# Fitting a minibinder to a helix and loop on a Cro/CI family regulator

The surface this binder covers is a short stretch of helix and the loop that follows it, with a second helix along one edge. It offers a tyrosine, a histidine and a glutamine, flanked by positively charged side chains. The target is a Cro/CI family transcriptional regulator from Pseudomonadota, and the binder is a helical miniprotein of 83 residues.

Target sequence: MNLLEYMKPLSREELEDFAARCKTSAGQIKQVAYGHRRASAALAIDIDRETKGAVSCDQLRPDIDWAYLRSRQPSAA

Starting binder: SRREQEQILAEFRKWHLRLLDNDDEDSAEGKRIVRILKRLHARVARVFGFEPVSAAKLKGMSVSALEDAFGAAYKRAKSILNQ

Every structure and binding outcome here comes from computational prediction, and none has been measured.

The binder's helix 1 lays R13, H16, L17, L20 and D21 against the target's K30, Q31, Y34 and H36. From helix 4, E67 and D68 pair with target K30 and K8, while Y74 and K75 rest on target H36 and Y34. Each variant is built on the best design so far, the incumbent, and compared with it.

## The edge of helix 4

A65E replaces a binder alanine that has no lasting contact with the target. Under this substitution, predicted binding is essentially unaffected, and the starting design stays the incumbent. The glutamate finds no steady partner either, which probably explains why the added charge matters so little.

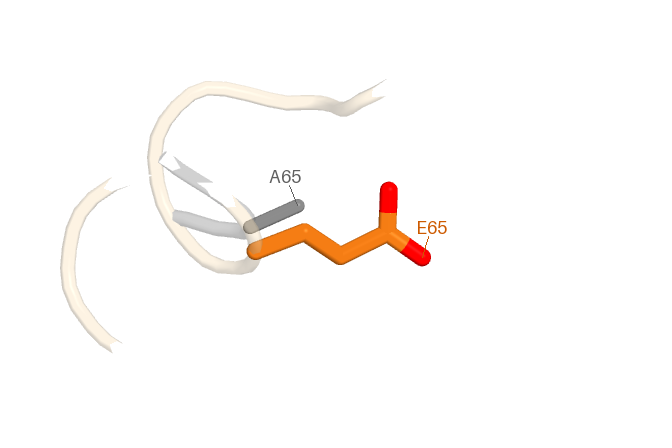
Close-up of A65E, with the old side chain gray and the new one orange; target residues, blue in these views, are too distant to appear here. Here and below, any dashes link polar atoms that lie close in one sampled model; the text counts only contacts that most of the models share.

## Helix 1 at the target's tyrosine and histidine

H16Q changes a binder histidine that lies against target Y34 and H36 and hydrogen-bonds to the latter. This variant is predicted to bind worse and is set aside. It has no reliable bound structure to inspect, but a flexible amide may be a poor stand-in for a flat polar ring.

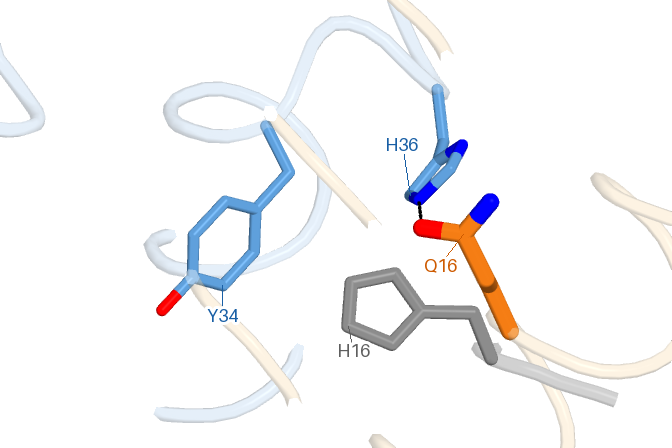
Binder substitution H16Q beside target Y34 and H36.

H16F exchanges the same histidine for a purely hydrophobic ring. Relative to the incumbent, it makes the modelled interaction far weaker, so H16 stays. The binder cannot be placed with confidence. A ring alone is apparently not enough, perhaps because phenylalanine is larger and cannot supply the hydrogen bond.

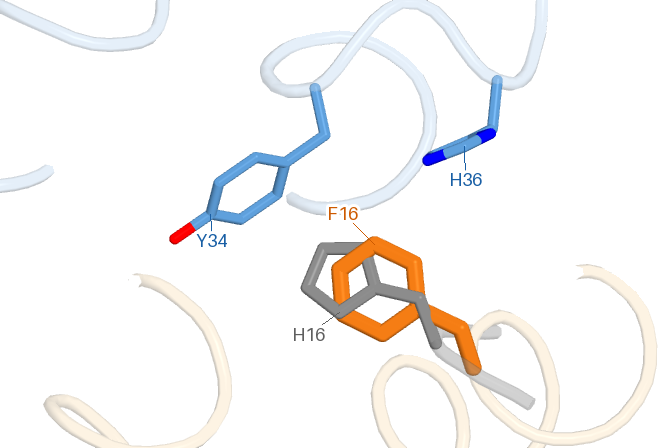
Binder substitution H16F beside target Y34 and H36.

R13E reverses a charge one turn earlier, where the binder's arginine leans on target H36 and hydrogen-bonds to its backbone. With R13E, predicted binding is better, and this variant becomes the incumbent. The glutamate still rests against H36 but now bonds to its side chain. An acceptor plausibly suits that histidine, and shedding a positive charge may help near a basic surface.

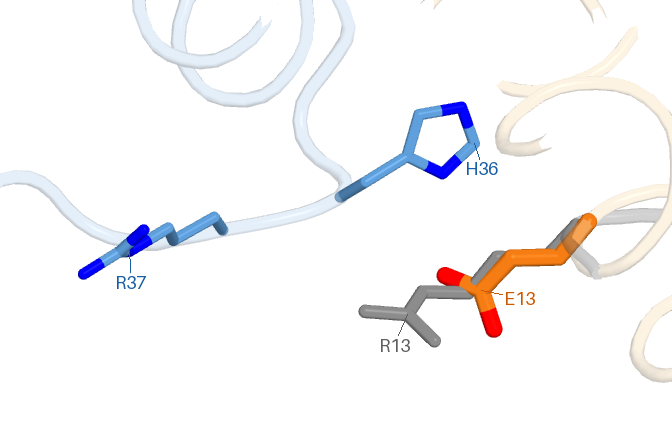
Binder substitution R13E with target H36 and R37.

E13F puts an aromatic ring in place of that glutamate and its hydrogen bond to target H36. Here the prediction is much poorer binding, and E13 is kept. No dependable pose emerges, though the loss of a polar partner for H36 and the added bulk are both possible causes.

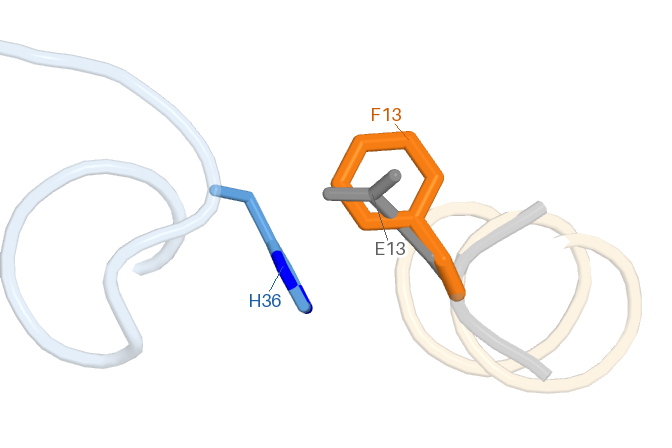
Binder substitution E13F next to target H36.

E13M offers target H36 a slimmer, flexible hydrophobic side chain instead of the glutamate. Compared with the incumbent, the computed interaction is far weaker, and the variant is dropped. Its placement is also uncertain. Since methionine fares as badly as phenylalanine, lost polarity looks a likelier explanation than ring shape.

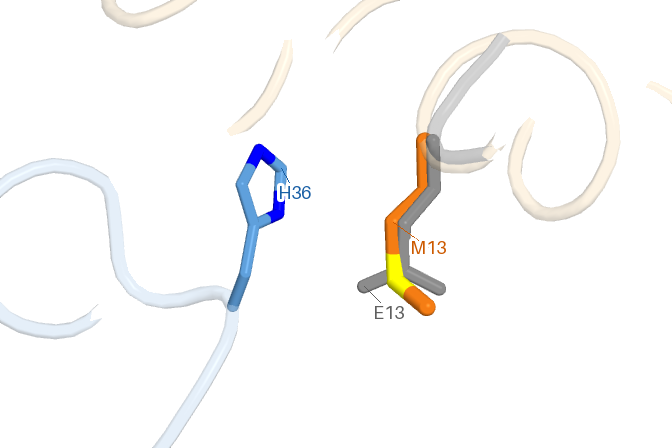
Binder substitution E13M next to target H36.

E13K turns the glutamate facing target H36 into a positive residue. Under E13K, predicted binding is worse, leaving the incumbent in place. Lysine behaves much as arginine does, touching H36 and bonding to its backbone. This supports the idea that a long cation is a poorer match here than a hydrogen-bond acceptor.

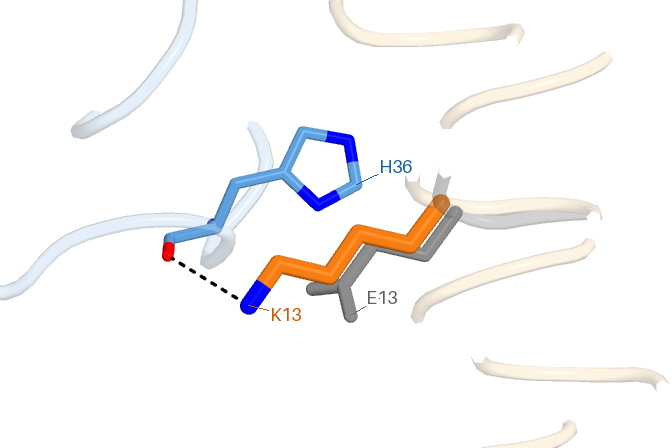
Binder substitution E13K next to target H36.

## Both helices around the target's loop

Y74Q+K75E alters two neighbours on helix 4, the tyrosine resting on target H36 and the lysine resting on target Y34. The pair is predicted to bind worse and is not carried forward.

Q74 hydrogen-bonds to target H36 and the backbone of Y34, while E75 only grazes Y34. Elsewhere, binder E67 settles against target K30, and E13 loses its hydrogen bond to H36. The new polar contacts may not repay the lost packing, but the two substitutions cannot be judged separately.

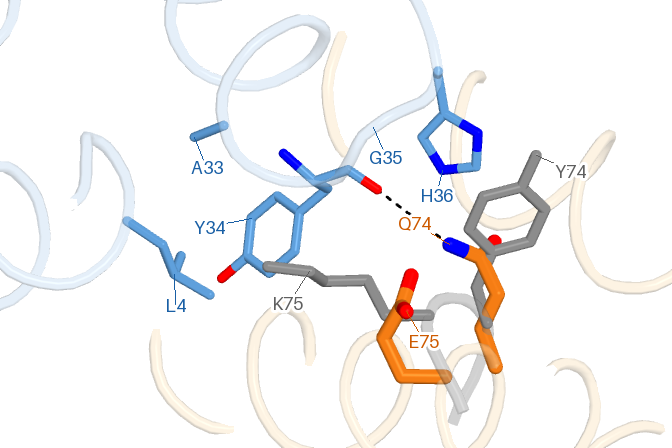
Binder substitutions Y74Q+K75E with target L4, A33, Y34, G35 and H36.

E13Q removes the charge from the glutamate bonded to target H36 while preserving its shape. Relative to the incumbent, the modelled interaction is neither stronger nor weaker, so E13 remains. Glutamine keeps both the packing and the hydrogen bond, suggesting that a suitable polar group matters more here than a negative charge.

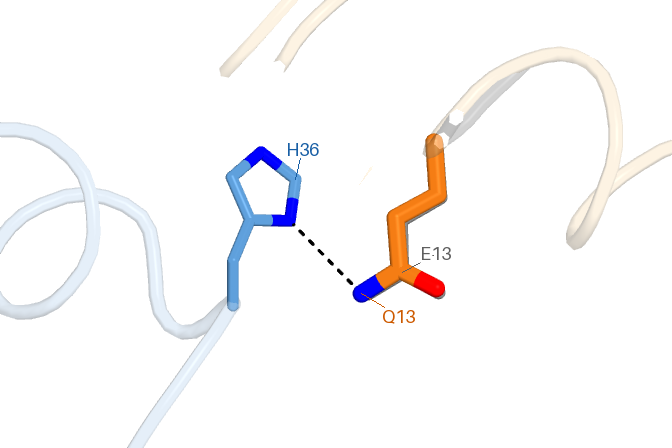
Binder substitution E13Q next to target H36.

Y74W enlarges the helix 4 ring that lies on target H36. With tryptophan, predicted binding improves, and the incumbent now carries R13E+Y74W. W74 covers target G35 as well as H36. Glycine has no side chain, so its exposed backbone probably makes a good seat for a broad, flat ring. The gain comes even though E13 gives up its hydrogen bond to H36 and binder K75 no longer presses against Y34.

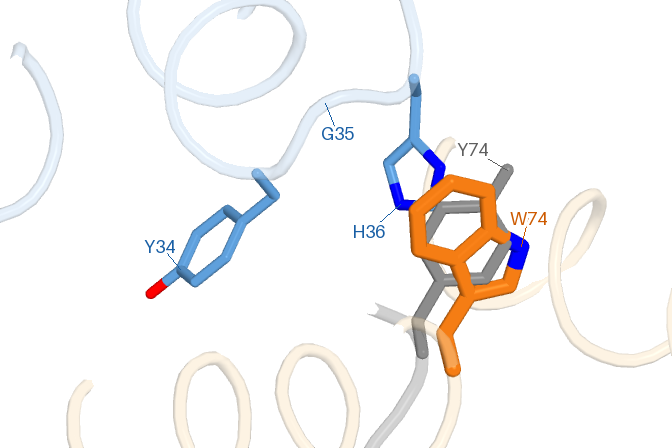
Binder substitution Y74W with target Y34, G35 and H36.

E13Y replaces a glutamate that now only brushes target H36. This variant is expected to bind far worse and is discarded. There is no trustworthy pose to explain why, but the result echoes phenylalanine. Even a position in light contact may have little tolerance for a bulky, largely nonpolar side chain.

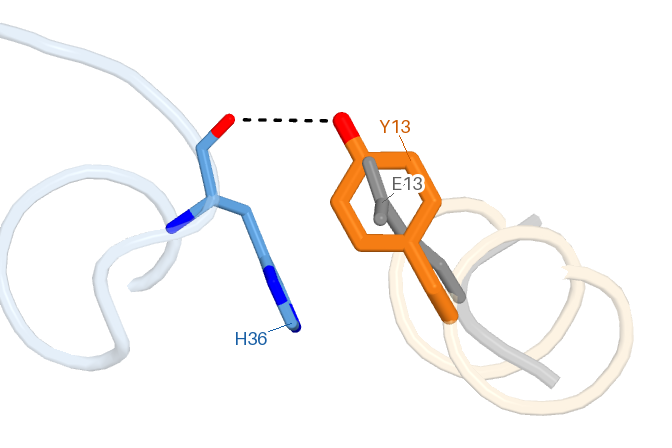
Binder substitution E13Y next to target H36.

H16F+F50G changes the histidine that sits on target Y34 and bonds to H36, along with a binder loop residue that has no steady target contact. Against the incumbent, the computed interaction is far weaker, and neither substitution is kept. The bound arrangement is unresolved. H16F is already very damaging alone in the starting design and could account for this, leaving the effect of F50G unknown.

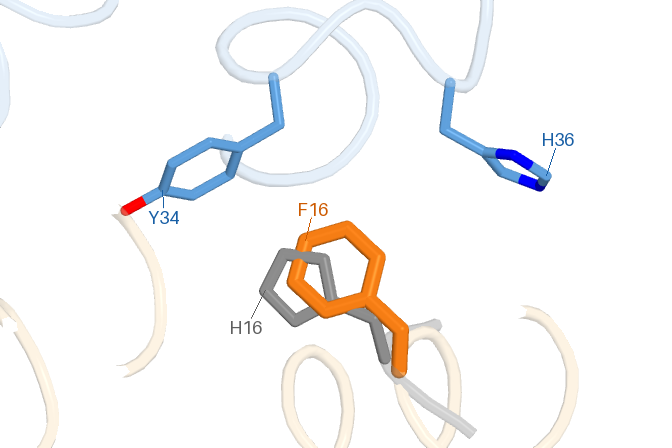
Binder substitution H16F with target Y34 and H36.

D68K+W74Y reverses the charge of an aspartate that forms a salt bridge with target K8 and a hydrogen bond with Y34. It also returns the tryptophan over target G35 and H36 to tyrosine. Under this pair, predicted binding is far worse, and the incumbent stands. No convincing pose is found. Undoing Y74W presumably costs something, and a lysine facing K8 may add repulsion.

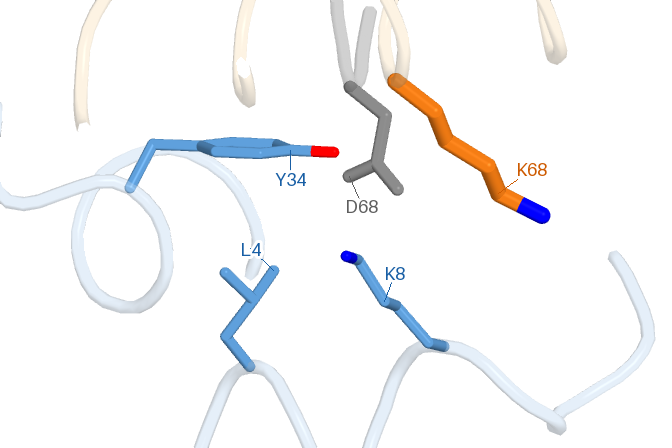
Binder substitution D68K with target L4, K8 and Y34.

H16N+W74L removes two binder rings, the histidine at target Y34 and H36 and the tryptophan at G35 and H36. The prediction for this variant is much weaker binding, so both rings stay. Its position on the target is uncertain. Asparagine is shorter than histidine and leucine lacks tryptophan's flat face, so either or both could be responsible.

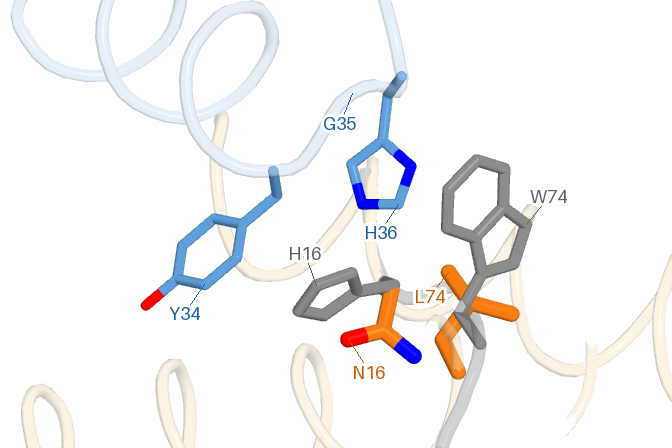
Binder substitutions H16N+W74L with target Y34, G35 and H36.

## Along the target's helices

L17I+D21N makes two conservative changes on helix 1, where the leucine touches target Q31 and H36 and the aspartate hydrogen-bonds to Q31. Relative to the incumbent, the pair makes the predicted interaction stronger, and both substitutions are carried forward.

I17 and N21 keep the same partners, so the contacts do not explain the gain. Isoleucine might fit more snugly, or an amide that both donates and accepts hydrogen bonds might suit Q31 better. Neither is tested alone.

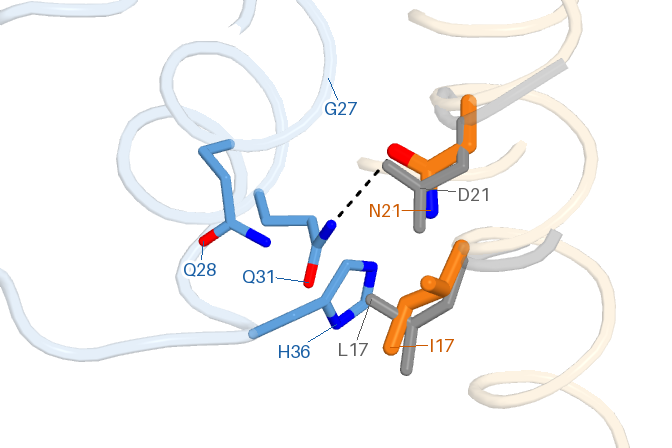
Binder substitutions L17I+D21N with target G27, Q28, Q31 and H36.

D68L puts a hydrophobic residue in place of the aspartate that pairs with target K8 and bonds to Y34. Under D68L, modelled binding is about the same, and D68 is retained. Leucine nestles against K8 and Y34, and its backbone hydrogen-bonds to Y34. Packing against these side chains seems to make up for the missing salt bridge.

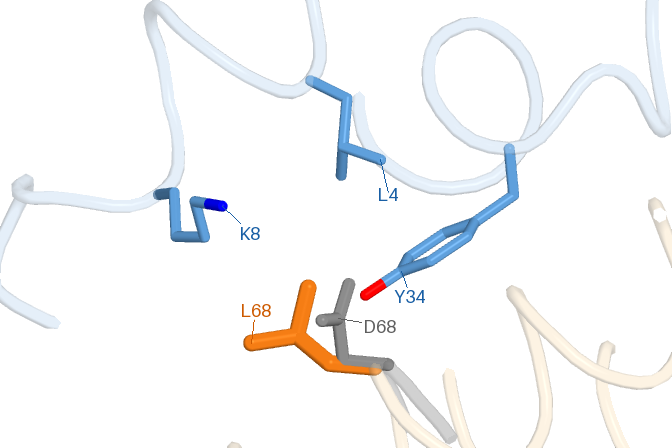
Binder substitution D68L with target L4, K8 and Y34.

H16Y+D23S changes the histidine at target Y34 and H36, plus a binder loop aspartate whose backbone bonds to target R12. This variant is predicted to bind far worse and is left behind. It yields no reliable pose. The other results at position 16 cast suspicion on the larger tyrosine, although D23S may contribute.

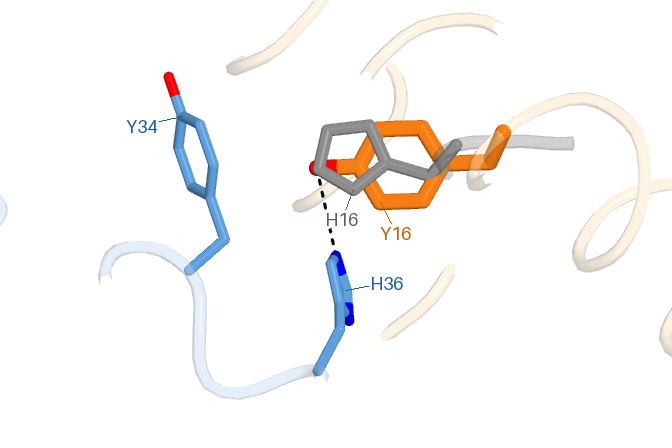
Binder substitution H16Y with target Y34 and H36.

N21F+D68N replaces the asparagine bonded to target Q31 and neutralizes the aspartate that engages target K8 and Y34. Compared with the incumbent, the computed interaction is far weaker, and the pair is rejected.

The binder adopts a different pose, with F21 against target A41, A42, I45 and L69, and N68 just skimming target R38 and D63. Disturbing two polar contacts may loosen the original site while phenylalanine finds a hydrophobic patch elsewhere.

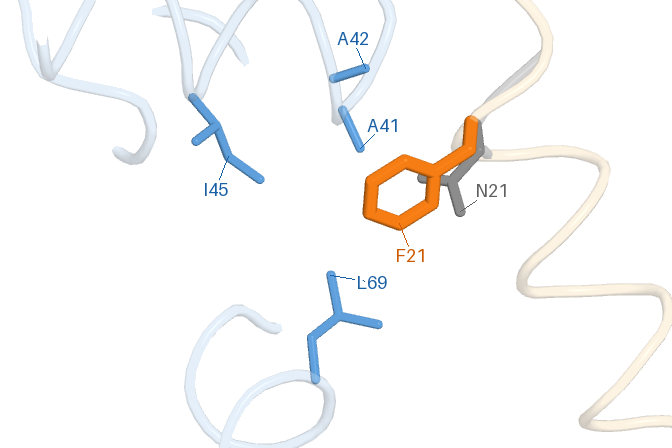
Binder substitution N21F with target A41, A42, I45 and L69, with the old binder laid onto the new pose.

## The whole interface

The best design carries R13E+L17I+D21N+Y74W and is predicted to bind far better than the start.

Final binder: SRREQEQILAEFEKWHIRLLNNDDEDSAEGKRIVRILKRLHARVARVFGFEPVSAAKLKGMSVSALEDAFGAAWKRAKSILNQ

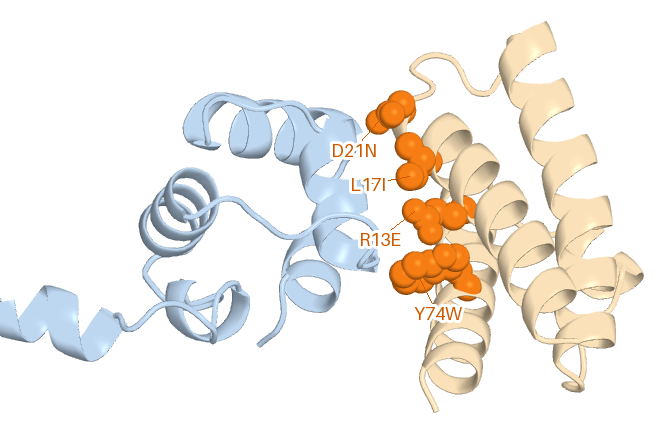
The final complex, with the target pale blue, the binder pale orange and side chains that differ from the start as orange spheres.

Its confidently modelled interface centres on target Y34, G35 and H36. The predictions favor histidine at binder position 16, lying on Y34 and bonding to H36, and tryptophan at 74, spanning G35 and H36. At 13 they favor a medium-length polar residue, either glutamate or glutamine.

Around target Q31, the favored combination is I17 with N21. Binder L20 covers target K30, Q31 and Y34, and E67 pairs with K30, though neither is varied here. At the edge, the backbone of binder D23 bonds to target R12, and position 68 can meet target K8 and Y34 with either aspartate or leucine.

The predictions argue against replacing H16, and against hydrophobic, aromatic or positive side chains at 13. With less certainty, because the evidence comes from paired substitutions, they also disfavor losing the ring at 74, placing lysine at 68 or putting phenylalanine at 21.